# Mutations at the interface of an antibody Fv with a CBS domain-containing protein

The Fv covered a surface of strands, loops and a helix on its target, a CBS domain-containing protein from Pseudomonadota. This surface combined hydrophobic side chains, exposed backbone and several charged residues. All structures and binding outcomes were computed, and none was measured in the laboratory.

Target sequence: MNSHDKIRVRDVMANTFVVVDGLTTVHQGIRLAREHQVKALVVNKRHEDDEFGIVLMNDIAKKVLAKNRSPNRTNIYEIMTKPALCVSPDMNVKYCARLFERFGISRAPVIENGEVIGMVSYNNIVINAMARDDE

Starting Fv: VH: QVQLVQSGAEVKKPGASVKVSCKASGYTFTDHHINWMRQAPGQGLEWMGWINPNSGETTYADKFQGRVTFTLDTSISTAYMELSRLRSDDTAVYYCAREMLIYDRDGGEKWGQGTLVTVSS VL: DVVMTQSPLSLPVTLGQPASISCRSSQSVKLSFVQSFLHWYLQKPGQSPQLLIYLASARYWGVPDRFSGSGSGTDFTLKISRVEAEDVGVYYCMQNLLEPNTFGQGTKLEIK

Predicted starting complex, target first:
């Protein structure tokens, strides 16, 4: 067993994340992403039995800007992916990376007790796993 | 449009091998895993494994380990499944299917039409 | 291997009436994840299977809203609010969290 077999998502995840309401405009979503320096927006559940959504910055480029749609007149829910694939903070990072590759995703919200507590990406795993190996 | 077109029906004797092809079109072949399933006549579906066309990595269900091989010809966007040492209970329709990409609407799941393989004396 | 058990195996239904199919997994398909890796397929007569519901409750693209999925962990349900003639076929649940991927036995839905 090497050191990477013991590392969990909570050990490498980004603690900075943005959750928006689905009625948030794309323009405001872009502002929030810029302000918090994030590459994705989590879209909140509308009610307890709903699912989280996700909007990647690439989605805005492809679905709004490239399609000549108005960011001020397009709501986040219109371009989101729902459900977002979410992961547990207790997940092993190797397994998380395999899941990402298998399902063609690069990042996921981290959920604990029904709440978003972070975001994890391939880059988080590489950079923060390497930082741990310095010990 | 996304299509997975499989090779035609085959009749084999016990002990032989069969190689089923699955030709993909309408998308970037290397972006999606290819799963293989089979369905015996009047029976349910059984997963055989997958292949990643980008890396060549494979996984086989334990039941088929040692008898099945997945291969690729990426120059013609084609996946192959070869099953050796055939038995009569290998008679089934064999399917290929591309794996869904959850964050991409154009990356949906798609199944081939199926290939009937009959193993009889 | 995770055993997927469906109930009922045969489901005759009157047109316009609701239908419900149960799927139980022998192990949780929600290990370390917040979603269950449980999916529902319909195989219409003479056709390849087609995805209806993924991750227990998400409707696949183009699937009518009369189809819904629910459940978590080990117990799952597919519901059809009003059965139509085009809904005839065999329904399978499938899990792909714990390899090998495994399917339920199938539930044959027929119109009475």
């Amino acid at each position: 067993m090497n050191s990477h077999d013991k590392i969990r998502v909570r050990d490498v995840m980004a603690n900075t994340f943005v959750v928006v309401d689905g009625l948030t405009t794309v323009h405001q979503g872009i502002r929030l992403a810029r302000e918090h320096q994030v590459k994705a927006l989590v879209v909140n559940k509308r009610h307890e039995d709903d699912e989280f959504g996700i909007v990647l910055m690439n989605d805005i480029a492809k679905k709004v800007l490239a399609k000549n749609r108005s960011p001020n007149r397009t709501n986040i829910y219109e371009i989101m992916t729902k459900p977002a694939l979410c992961v547990s903070p207790d997940m092993n990072v190797k397994y998380c990376a395999r899941l990402f590759e298998r399902f063609g995703i690069s990042r996921a919200p981290v959920i604990e007790n029904g709440e978003v507590i972070g975001m994890v990406s391939y880059n988080n795993i590489v950079i923060n796993a390497m930082a741990r190996d310095d010990e | 449009q996304v299509q997975l077109v499989q090779s035609g029906a085959e009749v084999k004797k016990p002990g032989a091998s069969v190689k089923v092809s699955c030709k993909a079109s309408g998308y970037t072949f290397t972006d999606h895993h290819i799963n293989w399933m089979r369905q015996a006549p009047g029976q349910g579906l059984e997963w055989m494994g997958w292949i990643n066309p980008n890396s060549g990595e494979t996984t086989y269900a334990d039941k088929f380990q040692g008898r099945v091989t997945f291969t690729l010809d990426t120059s013609i966007s084609t996946a192959y499944m070869e099953l050796s040492r055939l038995r009569s209970d290998d008679t089934a329709v064999y399917y290929c299917a591309r794996e869904m990409l959850i964050y991409d609407r154009d990356g949906g799941e798609k199944w081939g039409q199926g290939t009937l393989v009959t193993v009889s004396s | 291997d995770v055993v997927m058990t469906q109930s009922p195996l045969s489901l005759p239904v009157t047109l316009g009436q609701p239908a419900s199919i149960s799927c139980r997994s022998s192990q949780s398909v929600k290990l370390s994840f917040v979603q269950s890796f449980l999916h529902w397929y319909l195989q219409k007569p003479g056709q390849s299977p087609q995805l209806l519901i993924y991750l227990a409750s998400a409707r696949y693209w183009g699937v009518p809203d009369r189809f819904s999925g629910s459940g978590s962990g080990t117990d799952f349900t597919l519901k059809i609010s009003r059965v139509e003639a085009e809904d005839v076929g065999v329904y399978y649940c499938m899990q792909n969290l714990l390899e090998p991927n495994t399917f339920g036995q199938g539930t044959k839905l027929e119109i009475k």

Residues were numbered sequentially along each chain, not by an antibody scheme. Each variant was made from and compared with the baseline, the best design up to that point.

## 1. Light-chain Phe33Ser + Asn101Phe

With light-chain Phe33Ser + Asn101Phe, the Fv was expected to bind more tightly, and both mutations were kept. In CDR-L1, Ser33 gave up the phenylalanine's packing against target Val87, Met91 and Leu99. In CDR-L3, Phe101 lay against target Arg102, which the asparagine had only grazed. Light-chain Ser32 lost its contacts with target Ser88 and Met91, which were now met by light-chain Val34 and Leu31, respectively. Neither mutation could be credited alone.

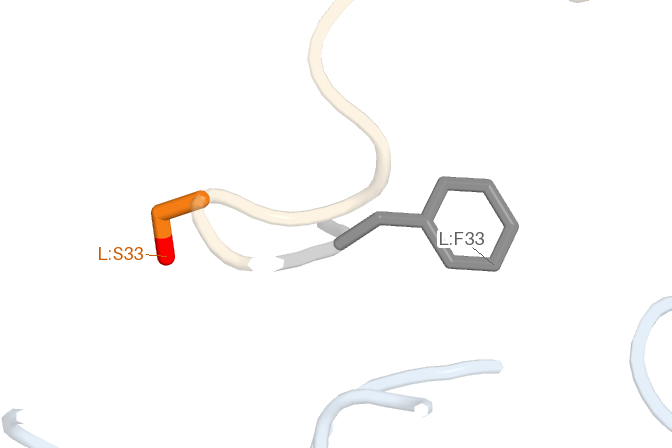
Light-chain Phe33Ser, with the old binder overlaid on the new pose, the old side chain gray and the new one orange; target residues, blue in close-ups, are too distant to appear here. Dashes in these pictures mark polar contacts in a single prediction; a bond that most other predictions lack is treated as absent in the text.

## 2. Heavy-chain His33Phe

The heavy-chain His33Phe variant outperformed the baseline in predicted binding and replaced it. This CDR-H1 position lost a hydrogen bond to target Glu101 but still rested against Glu101 and Arg102. A less polar ring may have better suited the aliphatic stems of these charged residues.

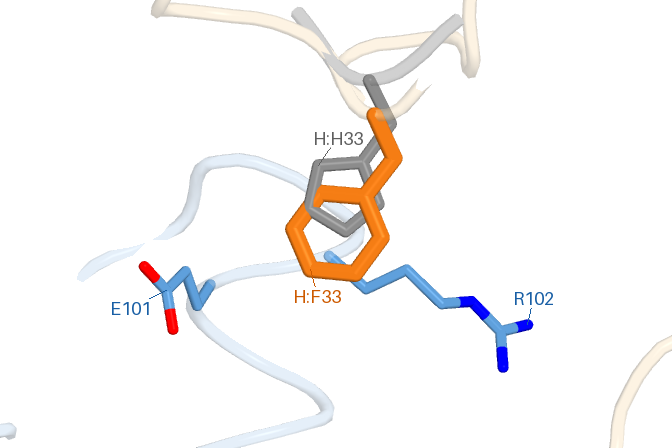
Heavy-chain His33Phe with target Glu101 and Arg102.

## 3. Light-chain Ser57Lys

For light-chain Ser57Lys, the predicted strength of binding grew, and the mutation was carried forward. The CDR-L2 serine had hydrogen-bonded to target Glu51, whereas the lysine made only marginal contact with it. Heavy-chain Tyr103 also gained a hydrogen bond to the backbone of target Arg107. A positive charge near target Asp49 and Glu51 may have helped even without close pairing.

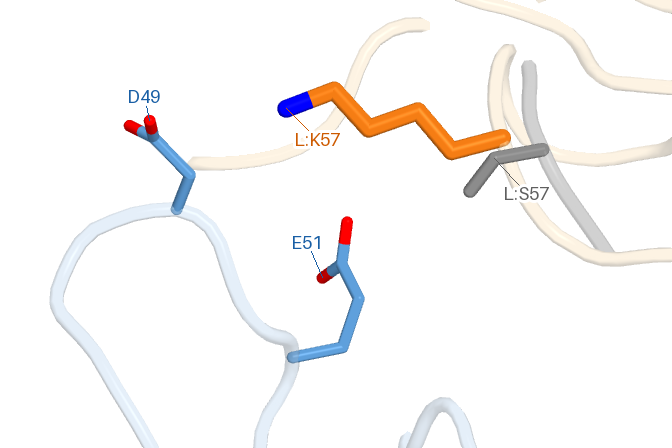
Light-chain Ser57Lys with target Asp49 and Glu51.

## 4. Heavy-chain Tyr103Phe

The computed outcome of heavy-chain Tyr103Phe for target engagement was a large loss, so tyrosine stayed. In CDR-H3, it had packed against target Ile54, Leu56, Thr81, Ala84 and Ile105 and hydrogen-bonded to the backbone of Leu85 and Arg107. Phenylalanine lacked both bonds and contacted target Thr81, Gly104 and Ile105, bonding to Thr81 through its own backbone. The hydroxyl probably anchored the ring in place.

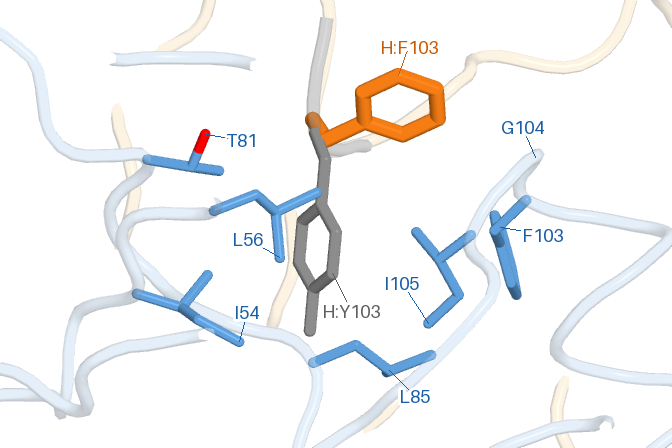
Heavy-chain Tyr103Phe with target residues including Ile54, Thr81, Leu85 and Ile105.

## 5. Light-chain Leu31Ile

The modelled interface after light-chain Leu31Ile was plausibly more stable, and this variant became the baseline. Leucine had leaned on target Tyr95. Isoleucine instead met target Leu85, Met91 and Leu99 and formed a backbone-to-backbone hydrogen bond with Ser88. Its CDR-L1 neighbours Ser32 and Ser33 gained hydrogen bonds to the target backbone at Cys86 and Gly114, suggesting that the β-branched side chain reseated the loop.

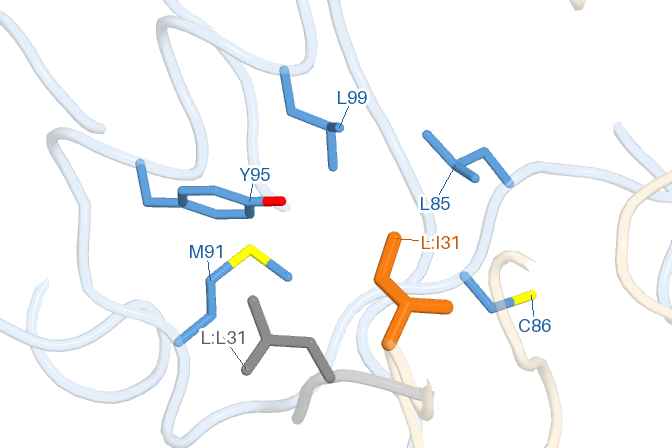
Light-chain Leu31Ile with target Leu85, Cys86, Met91, Tyr95 and Leu99.

## 6. Heavy-chain Tyr103Phe

Here heavy-chain Tyr103Phe, made on the updated baseline, sharply lowered predicted binding and was again set aside. The ring still touched target Thr81 and Ile105 but lost Ile54, Ala84 and the hydrogen bonds to the Leu85 and Arg107 backbone. The same result in a second background strengthened the case for the hydroxyl.

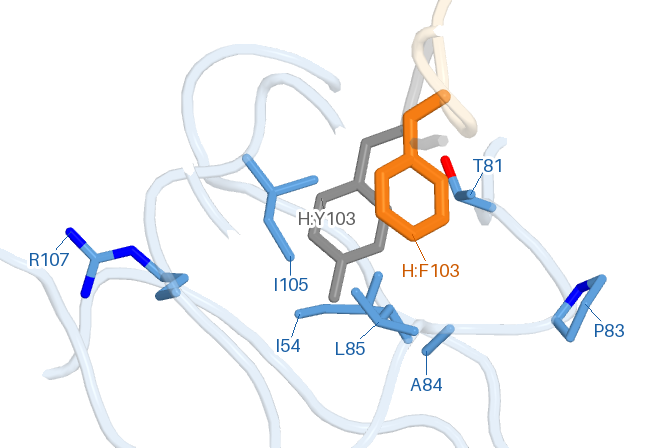
Heavy-chain Tyr103Phe with target residues including Ile54, Ala84, Leu85 and Arg107.

## 7. Heavy-chain Glu99Asp + light-chain Phe101Trp

With heavy-chain Glu99Asp + light-chain Phe101Trp, the Fv was expected to bind much less tightly, and neither mutation was kept. In CDR-H3, the shorter aspartate lost the glutamate's packing against target Phe103 and scarcely reached Arg102. The tryptophan preserved the phenylalanine's contact with target Arg102. Heavy-chain Tyr103 lost its bond to target Arg107, and light-chain Ile31 left target Leu85 and Leu99. Either mutation could have caused this wider disturbance.

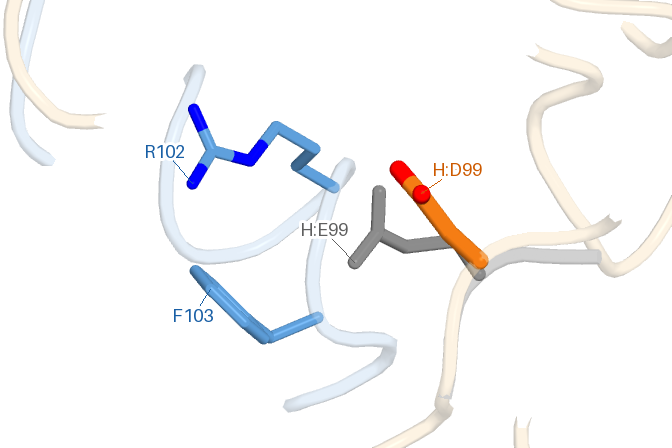
Heavy-chain Glu99Asp with target Arg102 and Phe103.

## 8. Light-chain Ser33Tyr + Phe101Tyr

The light-chain Ser33Tyr + Phe101Tyr variant fell far short of the baseline in predicted binding and was dropped. Tyr33 exchanged a hydrogen bond to the target Gly114 backbone for packing against Glu112, while Tyr101 hydrogen-bonded to target Arg102 instead of packing against it. Heavy-chain Tyr103 and light-chain Ile31 lost the same contacts as in variant 7. The effects of the two new tyrosines could not be separated.

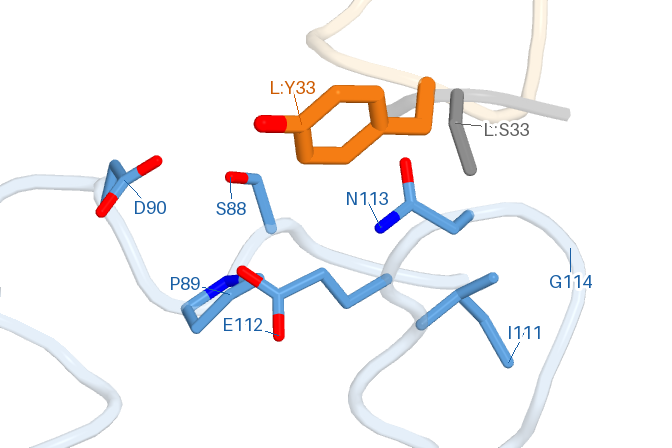
Light-chain Ser33Tyr with target residues including Glu112, Asn113 and Gly114.

## 9. Heavy-chain Phe33Tyr

For heavy-chain Phe33Tyr, the computed strength of binding persisted at about the same level, and phenylalanine was retained. Both rings lay against target Glu101 and Arg102, so the added hydroxyl appeared tolerated but unused.

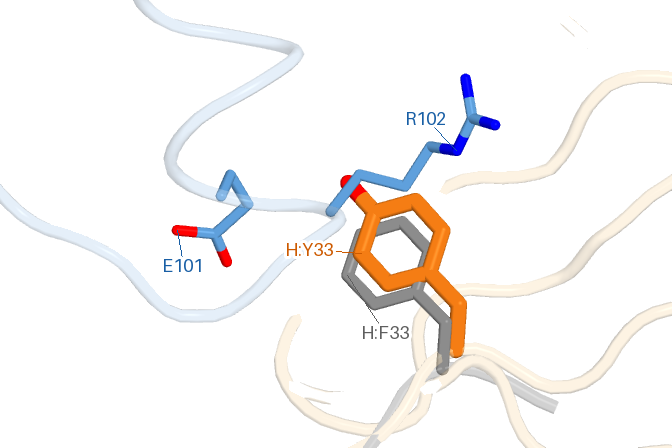
Heavy-chain Phe33Tyr with target Glu101 and Arg102.

## 10. Heavy-chain Leu101Ile + light-chain Ser32Arg

The predicted outcome of heavy-chain Leu101Ile + light-chain Ser32Arg was a loss of engagement, and the baseline stood. In CDR-H3, isoleucine packed against target Phe103 and Gly104, which leucine had only brushed. The arginine reached target Met91 but gave up the serine's hydrogen bond to the Cys86 backbone and its contacts with Val87 and Ser88. Light-chain Ile31 also lost its hydrophobic packing. Disruption of CDR-L1 was a plausible cause, although neither mutation was tested alone.

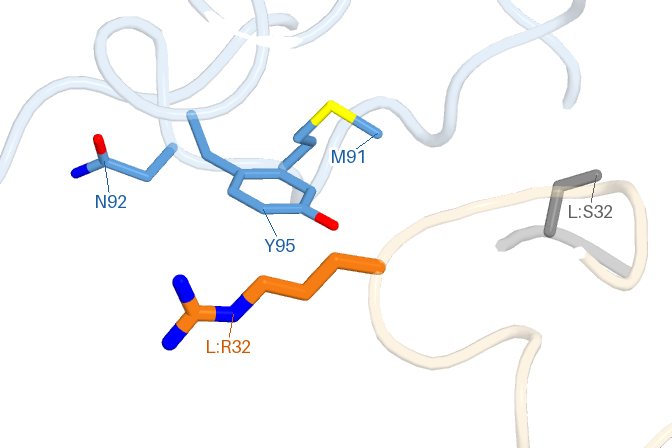
Light-chain Ser32Arg, with the old binder overlaid on the new pose, beside target Met91, Asn92 and Tyr95.

## 11. Light-chain Phe37Trp

The modelled interface after light-chain Phe37Trp was plausibly far less stable, and the mutation was discarded. Both rings contacted target Leu85, Leu99 and Phe103. However, light-chain Ile31 lost target Leu85 and Leu99, and light-chain Ser32 lost its bond to target Cys86. The larger indole may have crowded the rest of CDR-L1.

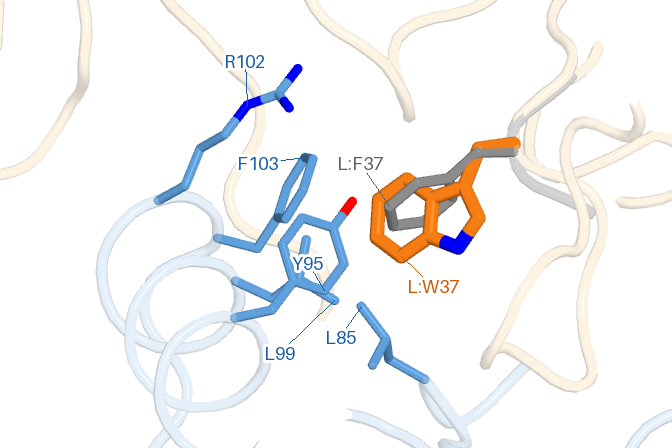
Light-chain Phe37Trp with target residues including Leu85, Leu99 and Phe103.

## 12. Light-chain Phe37Leu

Here light-chain Phe37Leu raised predicted binding and entered the baseline. Leucine kept contact with target Phe103 but not Leu85 or Leu99, so the contacts alone did not explain the gain. Taken with the tryptophan result, it suggested that this site had limited room.

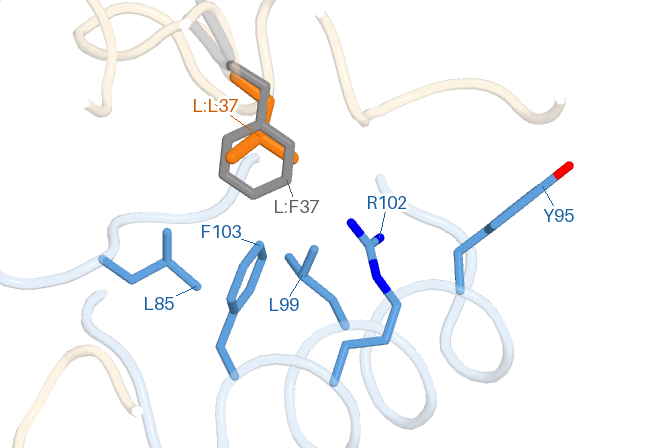
Light-chain Phe37Leu with target residues including Leu85, Leu99 and Phe103.

## 13. Heavy-chain Phe33Lys

With heavy-chain Phe33Lys, the Fv was expected to bind less tightly, so phenylalanine remained. Lysine formed a salt bridge with target Glu101 and still touched Arg102, but heavy-chain Glu99 lost target Phe103 and light-chain Leu55 lost target Leu85. As with histidine, a polar link to target Glu101 seemed worth less than the packing of a six-membered aromatic ring.

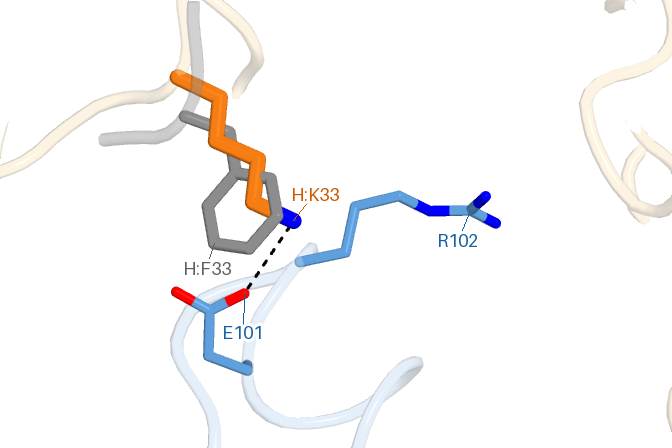
Heavy-chain Phe33Lys with target Glu101 and Arg102.

## 14. Heavy-chain Glu99Trp

The heavy-chain Glu99Trp variant underperformed the baseline in computed binding and was not adopted. Glutamate had rested against target Phe103, whereas tryptophan found no consistent partner on the target. Heavy-chain Ile102 also lost contact with target Leu85, perhaps because the bulky ring distorted CDR-H3.

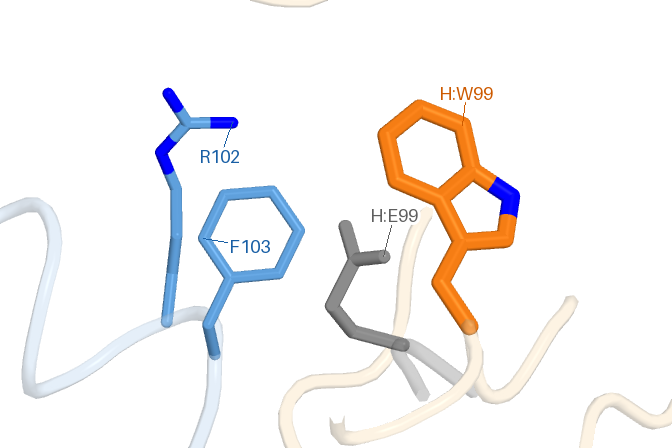
Heavy-chain Glu99Trp with target Arg102 and Phe103.

## 15. Light-chain Leu37Met

For light-chain Leu37Met, the predicted strength of binding held roughly steady, and leucine was kept. Both side chains contacted target Phe103, consistent with a preference for a medium-sized, non-aromatic hydrophobic residue.

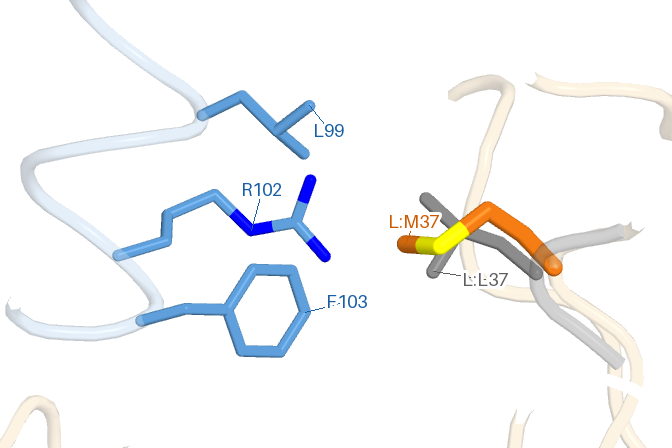
Light-chain Leu37Met with target Leu99, Arg102 and Phe103.

## 16. Light-chain Lys57Arg

The computed outcome of light-chain Lys57Arg was essentially no change in engagement, and lysine stayed. In this baseline the lysine formed a salt bridge with target Glu51, which arginine reproduced. The positive charge probably mattered more than the group carrying it.

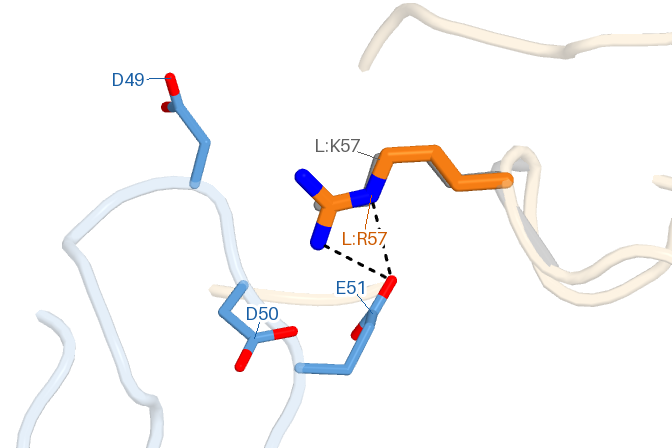
Light-chain Lys57Arg with target Asp49, Asp50 and Glu51.

## Final design and preferences of the target

The best design was variant 12, which carried heavy-chain His33Phe and light-chain Leu31Ile + Phe33Ser + Phe37Leu + Ser57Lys + Asn101Phe. Its predicted binding far exceeded that of the starting Fv, and its interface was modelled with confidence.

Final Fv: VH: QVQLVQSGAEVKKPGASVKVSCKASGYTFTDHFINWMRQAPGQGLEWMGWINPNSGETTYADKFQGRVTFTLDTSISTAYMELSRLRSDDTAVYYCAREMLIYDRDGGEKWGQGTLVTVSS VL: DVVMTQSPLSLPVTLGQPASISCRSSQSVKISSVQSLLHWYLQKPGQSPQLLIYLAKARYWGVPDRFSGSGSGTDFTLKISRVEAEDVGVYYCMQNLLEPFTFGQGTKLEIK

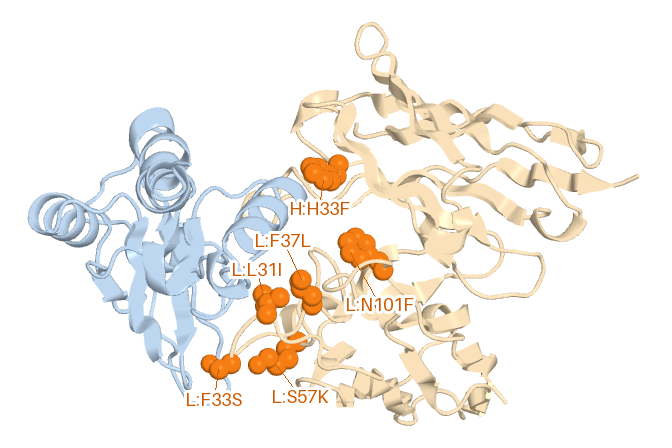
The final complex, with the target pale blue, the binder pale orange and the side chains that differ from the start as orange spheres.

In the heavy chain, the predictions strongly favored Tyr103, whose ring packed against the target while its hydroxyl reached the backbone of target Leu85 and Arg107. They also favored phenylalanine or tyrosine at heavy-chain position 33, against target Glu101 and Arg102, and retention of heavy-chain Glu99 beside target Phe103.

In the light chain, they favored isoleucine at position 31 against target Leu85 and Met91, leucine or methionine at 37 against target Phe103, and lysine or arginine at 57 opposite target Glu51. Light-chain Ser32 and Ser33, bonded to the target backbone, and light-chain Phe101, against target Arg102, were supported only by paired mutations.

The predictions argued against removing the heavy-chain Tyr103 hydroxyl, placing tryptophan at light-chain 37 or heavy-chain 99, and trading the ring at heavy-chain 33 for a salt bridge. Overall, they favored side chains that let CDR-H3 and CDR-L1 keep both their packing and their hydrogen bonds to the target backbone.